Engineer: The target is an acyl carrier protein from Streptomycetaceae, possibly just one domain of it: MSQQTDLQSASLQESAVLVEVRAQTAKELGIDLDGVADDSVFKQLPGADSVRLLRIVAQIERVYEVEFEDEDIFDIQTPRQLAGLVLAQAGAEG

The starting design is an 86-residue minibinder: SAEERRRRRRERGLRLLREGVRFAFSIFDDPNEKERLRAMSEAARRRYIRRKLRRHREVIPEMVPEVPEELLEEEAEELEEELLEL

In silico complex, binder last:
């Protein structure tokens, strides 16, 4: 069954990006999606370290075809902040 | 231009290696890491630093495949010396 991707929709919404960021985070850390809230602090999540954060960022850059500035990467603390960077780079259509 | 973009991507990869490792040692992975490194022998500290450099060096191609491995190795060697002098 083919899934219609919200990632390809004409209106890229914060909620859809947040779900993707939380999913990539949970996958990388090996924890349940329920363990990653929109405002969770990445470095306080179980198993988090700088390499895993970089890998999460790499996957998000690939999914949304964006390239974040280095200073933004090392300033994010929460999935909401990372989603905000995605929306800003994609030229958010709302 | 394509040449300028490739050059900027390469520079990004080297910067991500350097800053990512410094970020890990300073704040993200263990806020008490500096004190723990001071308590280690020089040999243990060198092994710990090399392991952390290797982990970061291995992730950079996933973000920036344009960076030649030789340049990453050179940058990692320089960063190791800087970290050992702390």
């Amino acid at each position: 069954m083919s899934q219609q991707t919200d990632l390809q929709s004409a209106s890229l919404q914060e909620s859809a990006v947040l779900v993707e960021v939380r999913a990539q985070t949970a996958k990388e850390l090996g924890i349940d999606l329920d363990g990653v809230a929109d405002d969770s602090v990445f470095k306080q999540l179980p198993g988090a370290d700088s390499v895993r954060l970089l890998r999460i960022v790499a996957q998000i850059e690939r999914v949304y075809e964006v390239e974040f500035e280095d200073e933004d990467i090392f300033d994010i603390q929460t999935p909401r902040q990372l989603a905000g960077l995605v929306l800003a780079q994609a030229g958010a259509e709302g | 231009s394509a040449e300028e973009r490739r050059r900027r991507r390469r520079e990004r990869g080297l910067r991500l290696l350097r800053e990512g490792v410094r970020f890990a040692f300073s704040i993200f992975d263990d806020p008490n890491e500096k004190e723990r490194l001071r308590a280690m022998s020089e040999a243990a500290r060198r092994r710990y630093i090399r392991r952390k450099l290797r982990r970061h060096r291995e992730v950079i191609p996933e973000m920036v495949p344009e960076v030649p491995e030789e340049l990453l190795e050179e940058e990692a060697e320089e960063l190791e010396e800087e970290l050992l002098e702390l």

What does the site look like?

Analyst: It is mostly helical. Target residues D49 to A58 mix hydrophobic and charged side chains, with F42 and K43 nearby, while E61, E67 and D70 form an acidic patch near F74. The binder meets this surface with helix 1, the following loop and helix 3. All structures and outcomes here are computed, not measured, and reflect how a structure prediction model rates each variant's interface.

Engineer: Take the start as the working design. What does R9Y+D29S do to it?

Analyst: The pair is predicted to be strongly deleterious. Binder R9, in helix 1, had a salt bridge to target E67, and loop residue D29 lay against target D49 and hydrogen-bonded to S50. Tyrosine lacks the charge and serine has less reach, but the variant has no reliable pose to show which matters.

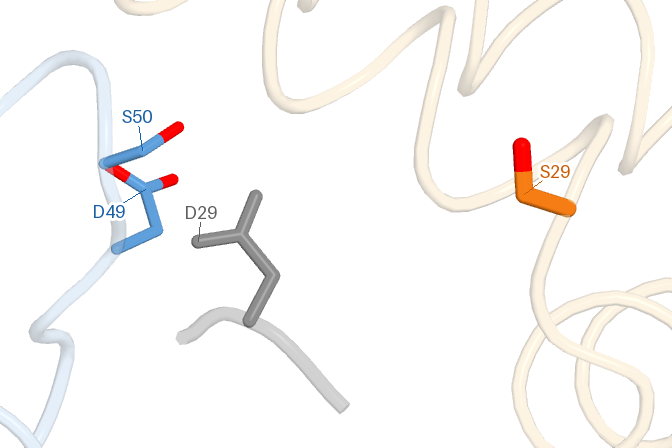
D29S near target D49 and S50, with the variant laid onto the earlier pose; old side chains are gray, new ones orange and target residues blue. Throughout, dashed lines are the polar contacts of just the one model drawn; the text counts only contacts that most of the models share.

Engineer: What about E19N+R22N, both in helix 1?

Analyst: That is predicted to be beneficial, and it becomes the working design. Binder N19 rests on target F74, as the glutamate did, and adds a hydrogen bond to D70. A neutral amide plausibly suits that acidic neighbor better than another negative charge. Binder R15 stops packing on D70 but keeps its salt bridge. Position 22 has no lasting contact either way, though its contribution cannot be separated.

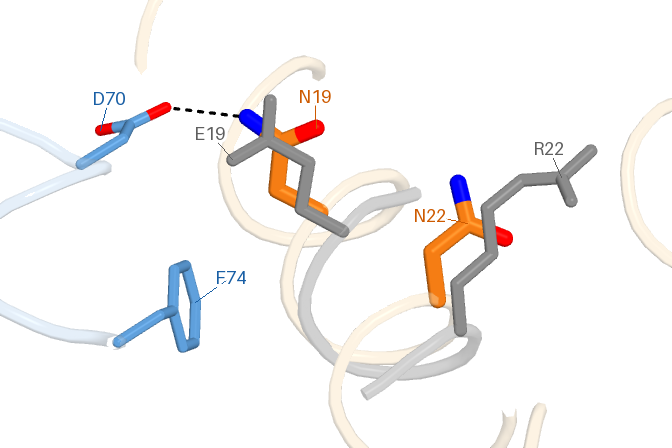
E19N+R22N, with target D70 and F74.

Engineer: And R12W+A24L on top of that?

Analyst: The prediction is strongly deleterious, with no dependable pose. Binder R12 reached from helix 1 to form salt bridges with target E61 and E67 and a hydrogen bond to the F68 backbone. Tryptophan cannot supply those salt bridges. Binder A24 only grazed target S50, so a leucine there could also crowd the interface.

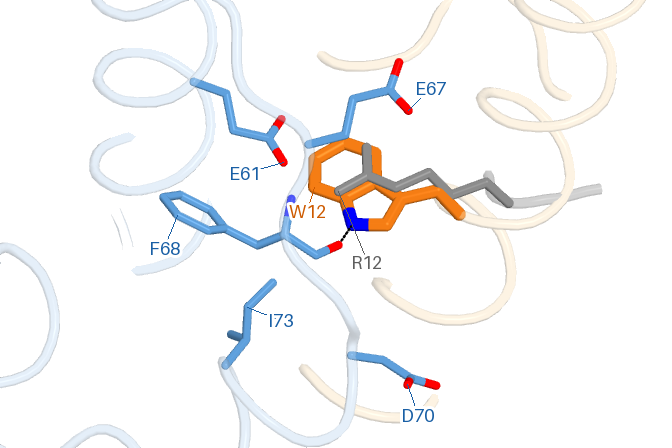
R12W, with target E61, E67, F68, D70 and I73.

Engineer: How does F23V+D29Y fare?

Analyst: It is predicted to be highly deleterious. Binder F23, in helix 1, covered target S50, L53 and F74, whereas valine reaches only F74, which suggests the patch needs a larger side chain. Binder D29 only brushed target K43 and S50 in the working design, and tyrosine finds no stable partner. Binder N19 also loses its hydrogen bond to target D70.

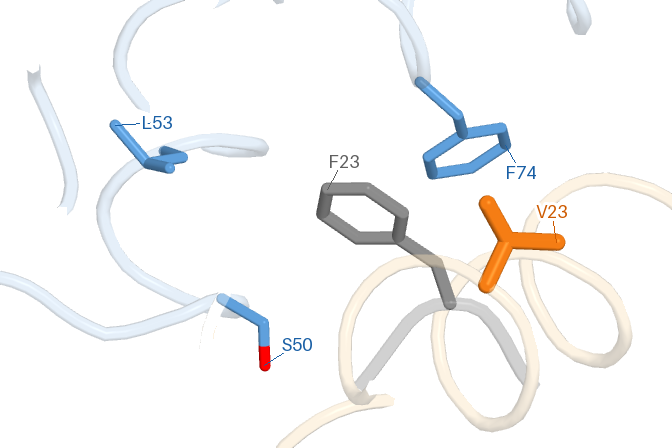
F23V, with target S50, L53 and F74.

Engineer: In helix 3, what comes of R55Y+H56Q?

Analyst: Together they are predicted to be severely deleterious, and the model cannot place the binder with confidence. Binder R55 formed a salt bridge with target D49, despite the like charge of target R52 nearby. Binder H56 hydrogen-bonded to target S50, and both leaned on V51. Losing the charge or the ring could be responsible.

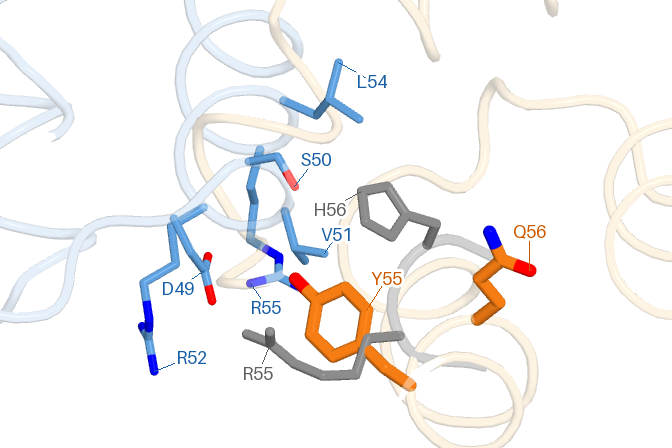
R55Y+H56Q laid onto the earlier pose, with target D49, S50, V51, R52, L54 and R55.

Engineer: What happens with N19V+E62I?

Analyst: This design is predicted to be strongly deleterious, and its pose is uncertain. Valine cannot make binder N19's hydrogen bond to target D70. Isoleucine cannot make the salt bridge from binder E62, in helix 3, to target R55. Both put hydrocarbon beside a charge, which may be the cost.

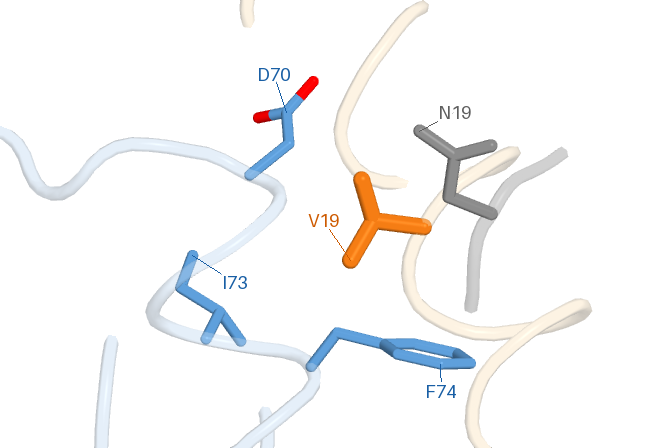
N19V, with target D70, I73 and F74.

Engineer: And N19Y+M63V?

Analyst: It too is predicted to be markedly deleterious. Binder Y19 keeps the contact with target F74 but lacks the hydrogen bond to D70. In helix 3, binder M63 spanned target L54 and A58, while the shorter valine touches only A58. Binder V59 comes off L54 as well. A new salt bridge from binder R12 to target D70 apparently does not compensate.

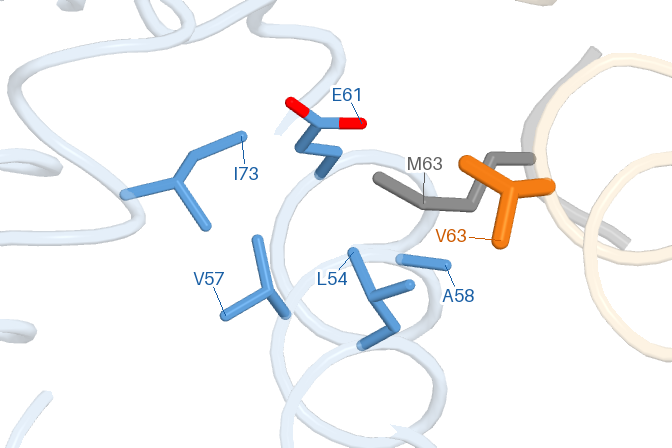
M63V, with target L54, V57, A58, E61 and I73.

Engineer: What does R15Q+D29E give?

Analyst: A strongly deleterious prediction, with no settled pose. Glutamine removes the charge behind the salt bridge from binder R15, in helix 1, to target D70. Glutamate keeps the charge at binder position 29 but lengthens a side chain that had only light contacts. The loop may be sensitive to that length, though the lost bridge could be enough.

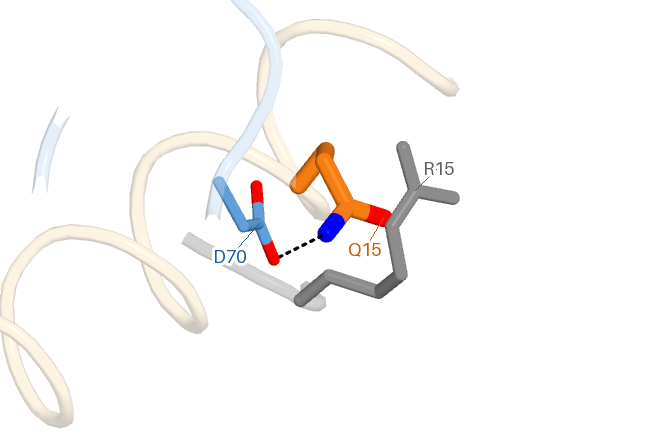
R15Q, with target D70.

Engineer: How about R12Q+V59D?

Analyst: The combination is predicted to be highly deleterious, again without a trustworthy pose. Glutamine at binder position 12 can donate hydrogen bonds but cannot form arginine's salt bridges to target E61 and E67. Binder V59, in helix 3, sat against target V51, L54 and R55. Aspartate would bring a charge onto that largely hydrophobic surface, which is probably costly.

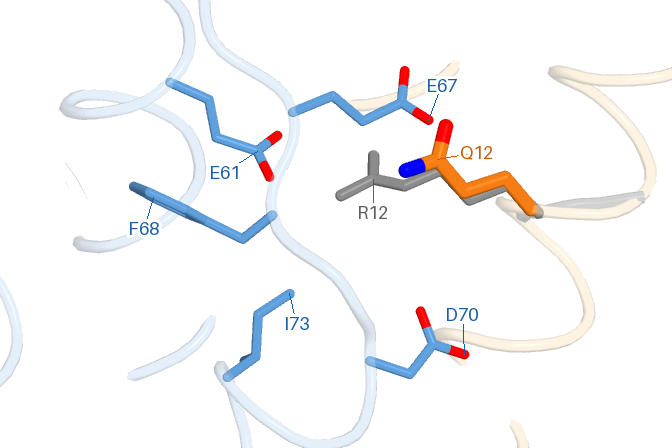
R12Q laid onto the earlier pose, with target E61, E67, F68, D70 and I73.

Engineer: What is the outcome for P61F+L71A?

Analyst: It is predicted to be beneficial, so both changes enter the working design. Neither binder position 61 in helix 3 nor 71 in helix 4 holds a contact with the target, before or after. Binder E62 stops packing on target R55 but keeps the salt bridge. The contacts do not explain the gain, although replacing a proline might steady helix 3.

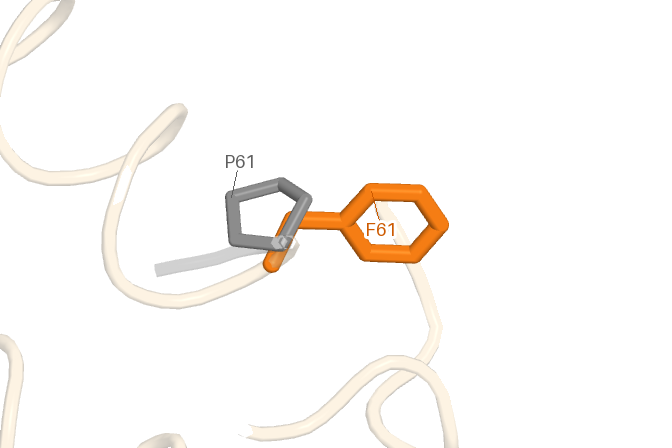
P61F, with no target residue close enough to be drawn.

Engineer: And H56V+M63I?

Analyst: Those are predicted to be deleterious. Valine gives up binder H56's hydrogen bond to target S50 and only skims V51, and binder V59 loses V51 too. At binder position 63, methionine was touching only target A58, and isoleucine does the same. The visible losses therefore point toward position 56, without isolating it.

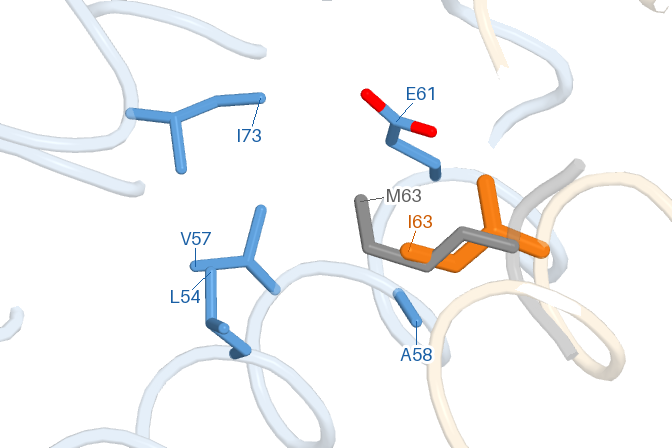
M63I, with target L54, V57, A58, E61 and I73.

Engineer: Where does R12I+F28Y land?

Analyst: It is predicted to be severely deleterious, and no reliable pose emerges. Isoleucine cannot make binder R12's polar contacts with target E61, E67 and F68. Binder F28, in the loop, nestled among target K43, A48, D49, S50 and L53. An added hydroxyl might fit poorly there, but the lost arginine confounds that reading.

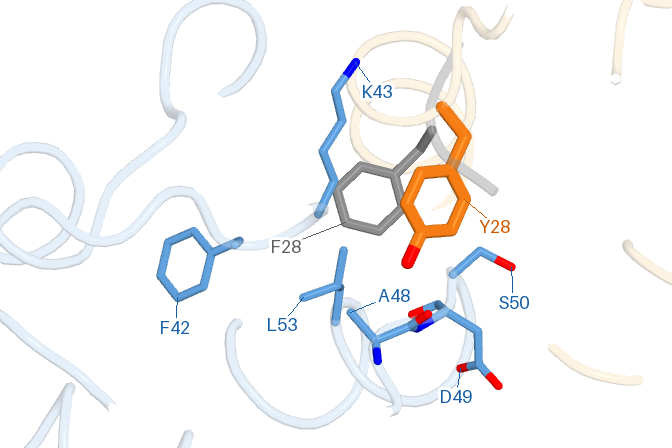
F28Y, with target F42, K43, A48, D49, S50 and L53.

Engineer: What about I27G+K52L?

Analyst: This pair is predicted to be beneficial and is carried forward. Binder I27, in the loop, had a backbone hydrogen bond to target K43, which glycine only brushes. Binder position 52, in helix 3, has no persistent contact as lysine or leucine. No new contact accounts for the result; perhaps glycine lets the loop settle more easily.

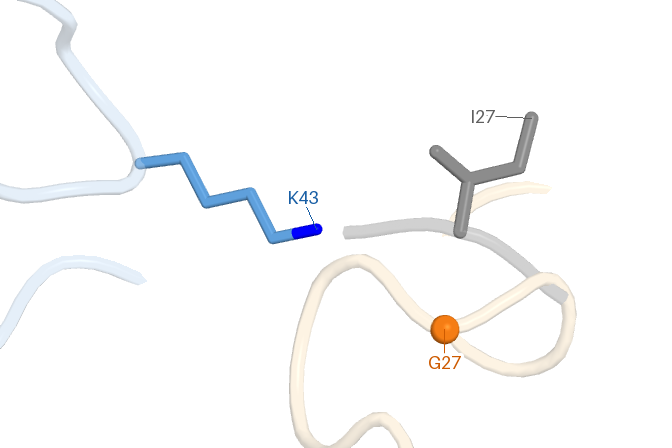
I27G, with target K43.

Engineer: How does R12Q+N19F compare?

Analyst: It is predicted to be deleterious, and the pose shifts. Binder Q12 hydrogen-bonds to target E61 and the A58 backbone in place of arginine's salt bridges. Binder F19 trades its D70 hydrogen bond and F74 contact for packing on target V57, F68, E69, D70 and I73. Binder R15 switches from target D70 to E61, and binder F23 leaves F74. The move also brings like charges together, so the broader packing seems to come at a price.

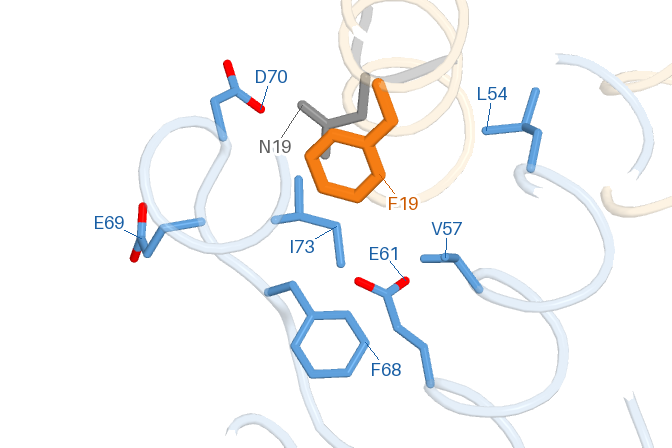
N19F, with the old binder laid onto the new pose, among target L54, V57, E61, F68, E69, D70 and I73.

Engineer: And R12M+F23M?

Analyst: The two methionines are predicted to be strongly deleterious. Binder M12 lies against target E61 and E67 but makes no salt bridges or hydrogen bond, suggesting that length alone cannot replace arginine. Binder M23 keeps target S50 and L53 but misses F74, and binder N19 loses F74 as well.

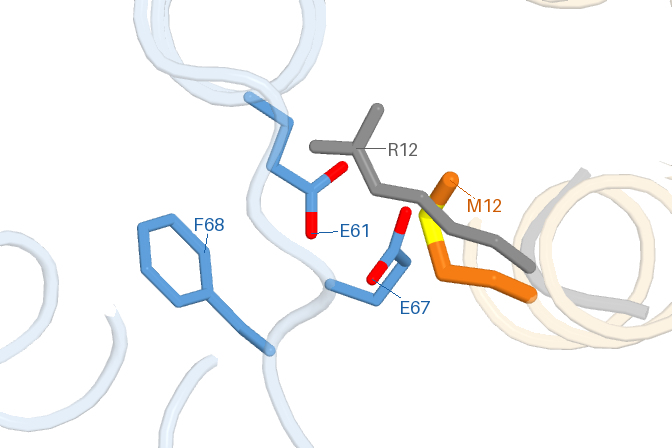
R12M, with the old binder laid onto the new pose, beside target E61, E67 and F68.

Engineer: What does D30G+A44S do?

Analyst: It is predicted to be beneficial and becomes the working design. Neither binder position 30 in the loop nor 44 in helix 3 has a steady target partner, before or after. However, binder F28 gains packing on target F42, and binder D29 no longer has an unfavorable charge approach to target D49. A small loop adjustment could explain this, though neither change is tested alone.

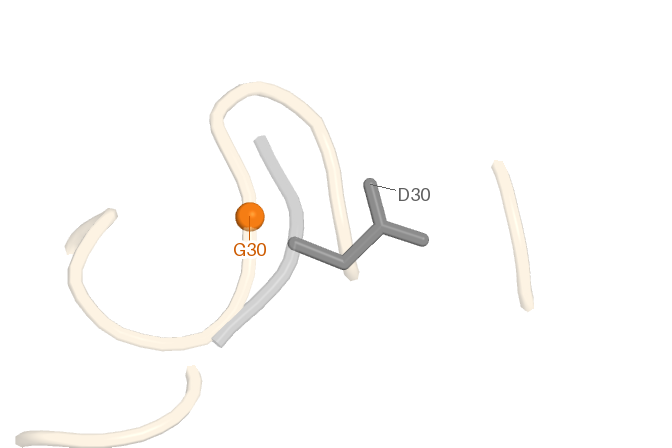
D30G, with no target residue near enough to be drawn.

Engineer: How about R9K+E62Q?

Analyst: That is predicted to be neutral, so the working design stays. Binder R9 by now only grazed target E67, and lysine makes a salt bridge to it. Binder Q62 gives up the bridge to target R55, just brushing R55, A58 and Q59. The gain and loss may cancel, or both may be minor.

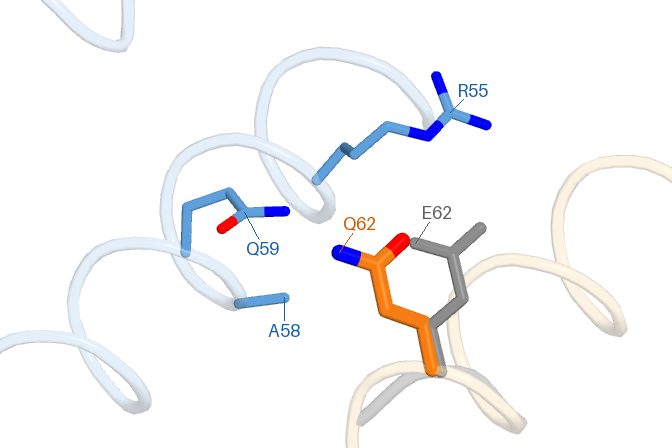
E62Q, with target R55, A58 and Q59.

Engineer: And A24V+E62D?

Analyst: The prediction is deleterious. Binder V24 skims target S50 much as alanine did. Binder D62 swaps the salt bridge with target R55 for one with target R62, plus a backbone hydrogen bond. Binder D29 again comes close to the like charge of target D49. Since the design with Q62 lost the same R55 bridge and held level, the loop repulsion or the bulkier valine may matter here.

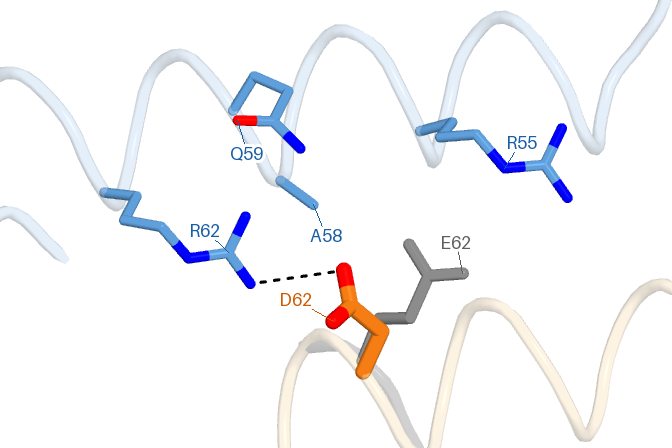
E62D, with target R55, A58, Q59 and R62.

Engineer: Which design is best overall?

Analyst: The one carrying E19N+R22N+I27G+D30G+A44S+K52L+P61F+L71A. It is predicted to be far better than the start, with a confidently modelled interface. Its sequence is: SAEERRRRRRERGLRLLRNGVNFAFSGFDGPNEKERLRAMSEASRRRYIRRLLRRHREVIFEMVPEVPEEALEEEAEELEEELLEL

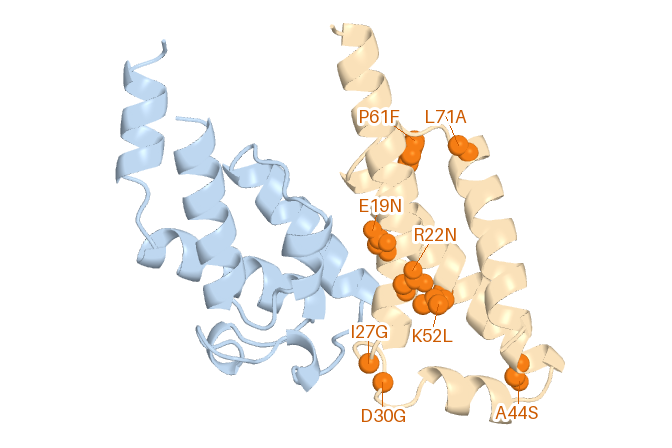
The final complex, with the target pale blue, the binder pale orange and the side chains that differ from the start as orange spheres.

Engineer: So what does this target want from a binder?

Analyst: With the caution that every change came in a pair, the predictions favor positive and polar side chains at the acidic patch. Binder R12 serves target E61, E67 and the F68 backbone, while binder R15 and N19 serve D70. They favor hydrophobic coverage alongside: binder L16 on target F74, F23 across L53 and F74, and F28 among F42, K43 and L53. Binder V59 and M63 cover the target helix from V51 to A58.

Around target D49 and S50, they favor keeping binder D29, R55 and H56 for their hydrogen bonds and salt bridge. Binder E62 pairs with target R55, though glutamine there is tolerated alongside K9.

The predictions argue against uncharged residues at binder positions 12 and 15, hydrophobic or aromatic ones at 19, replacing the ring at 23 or 56, a charge at 59, and branched residues at 63. Apart from N19, the beneficial designs change positions with little or no target contact, including the loop glycines at 27 and 30, so the predictions favor preserving the main contacts and adjusting the structure around them.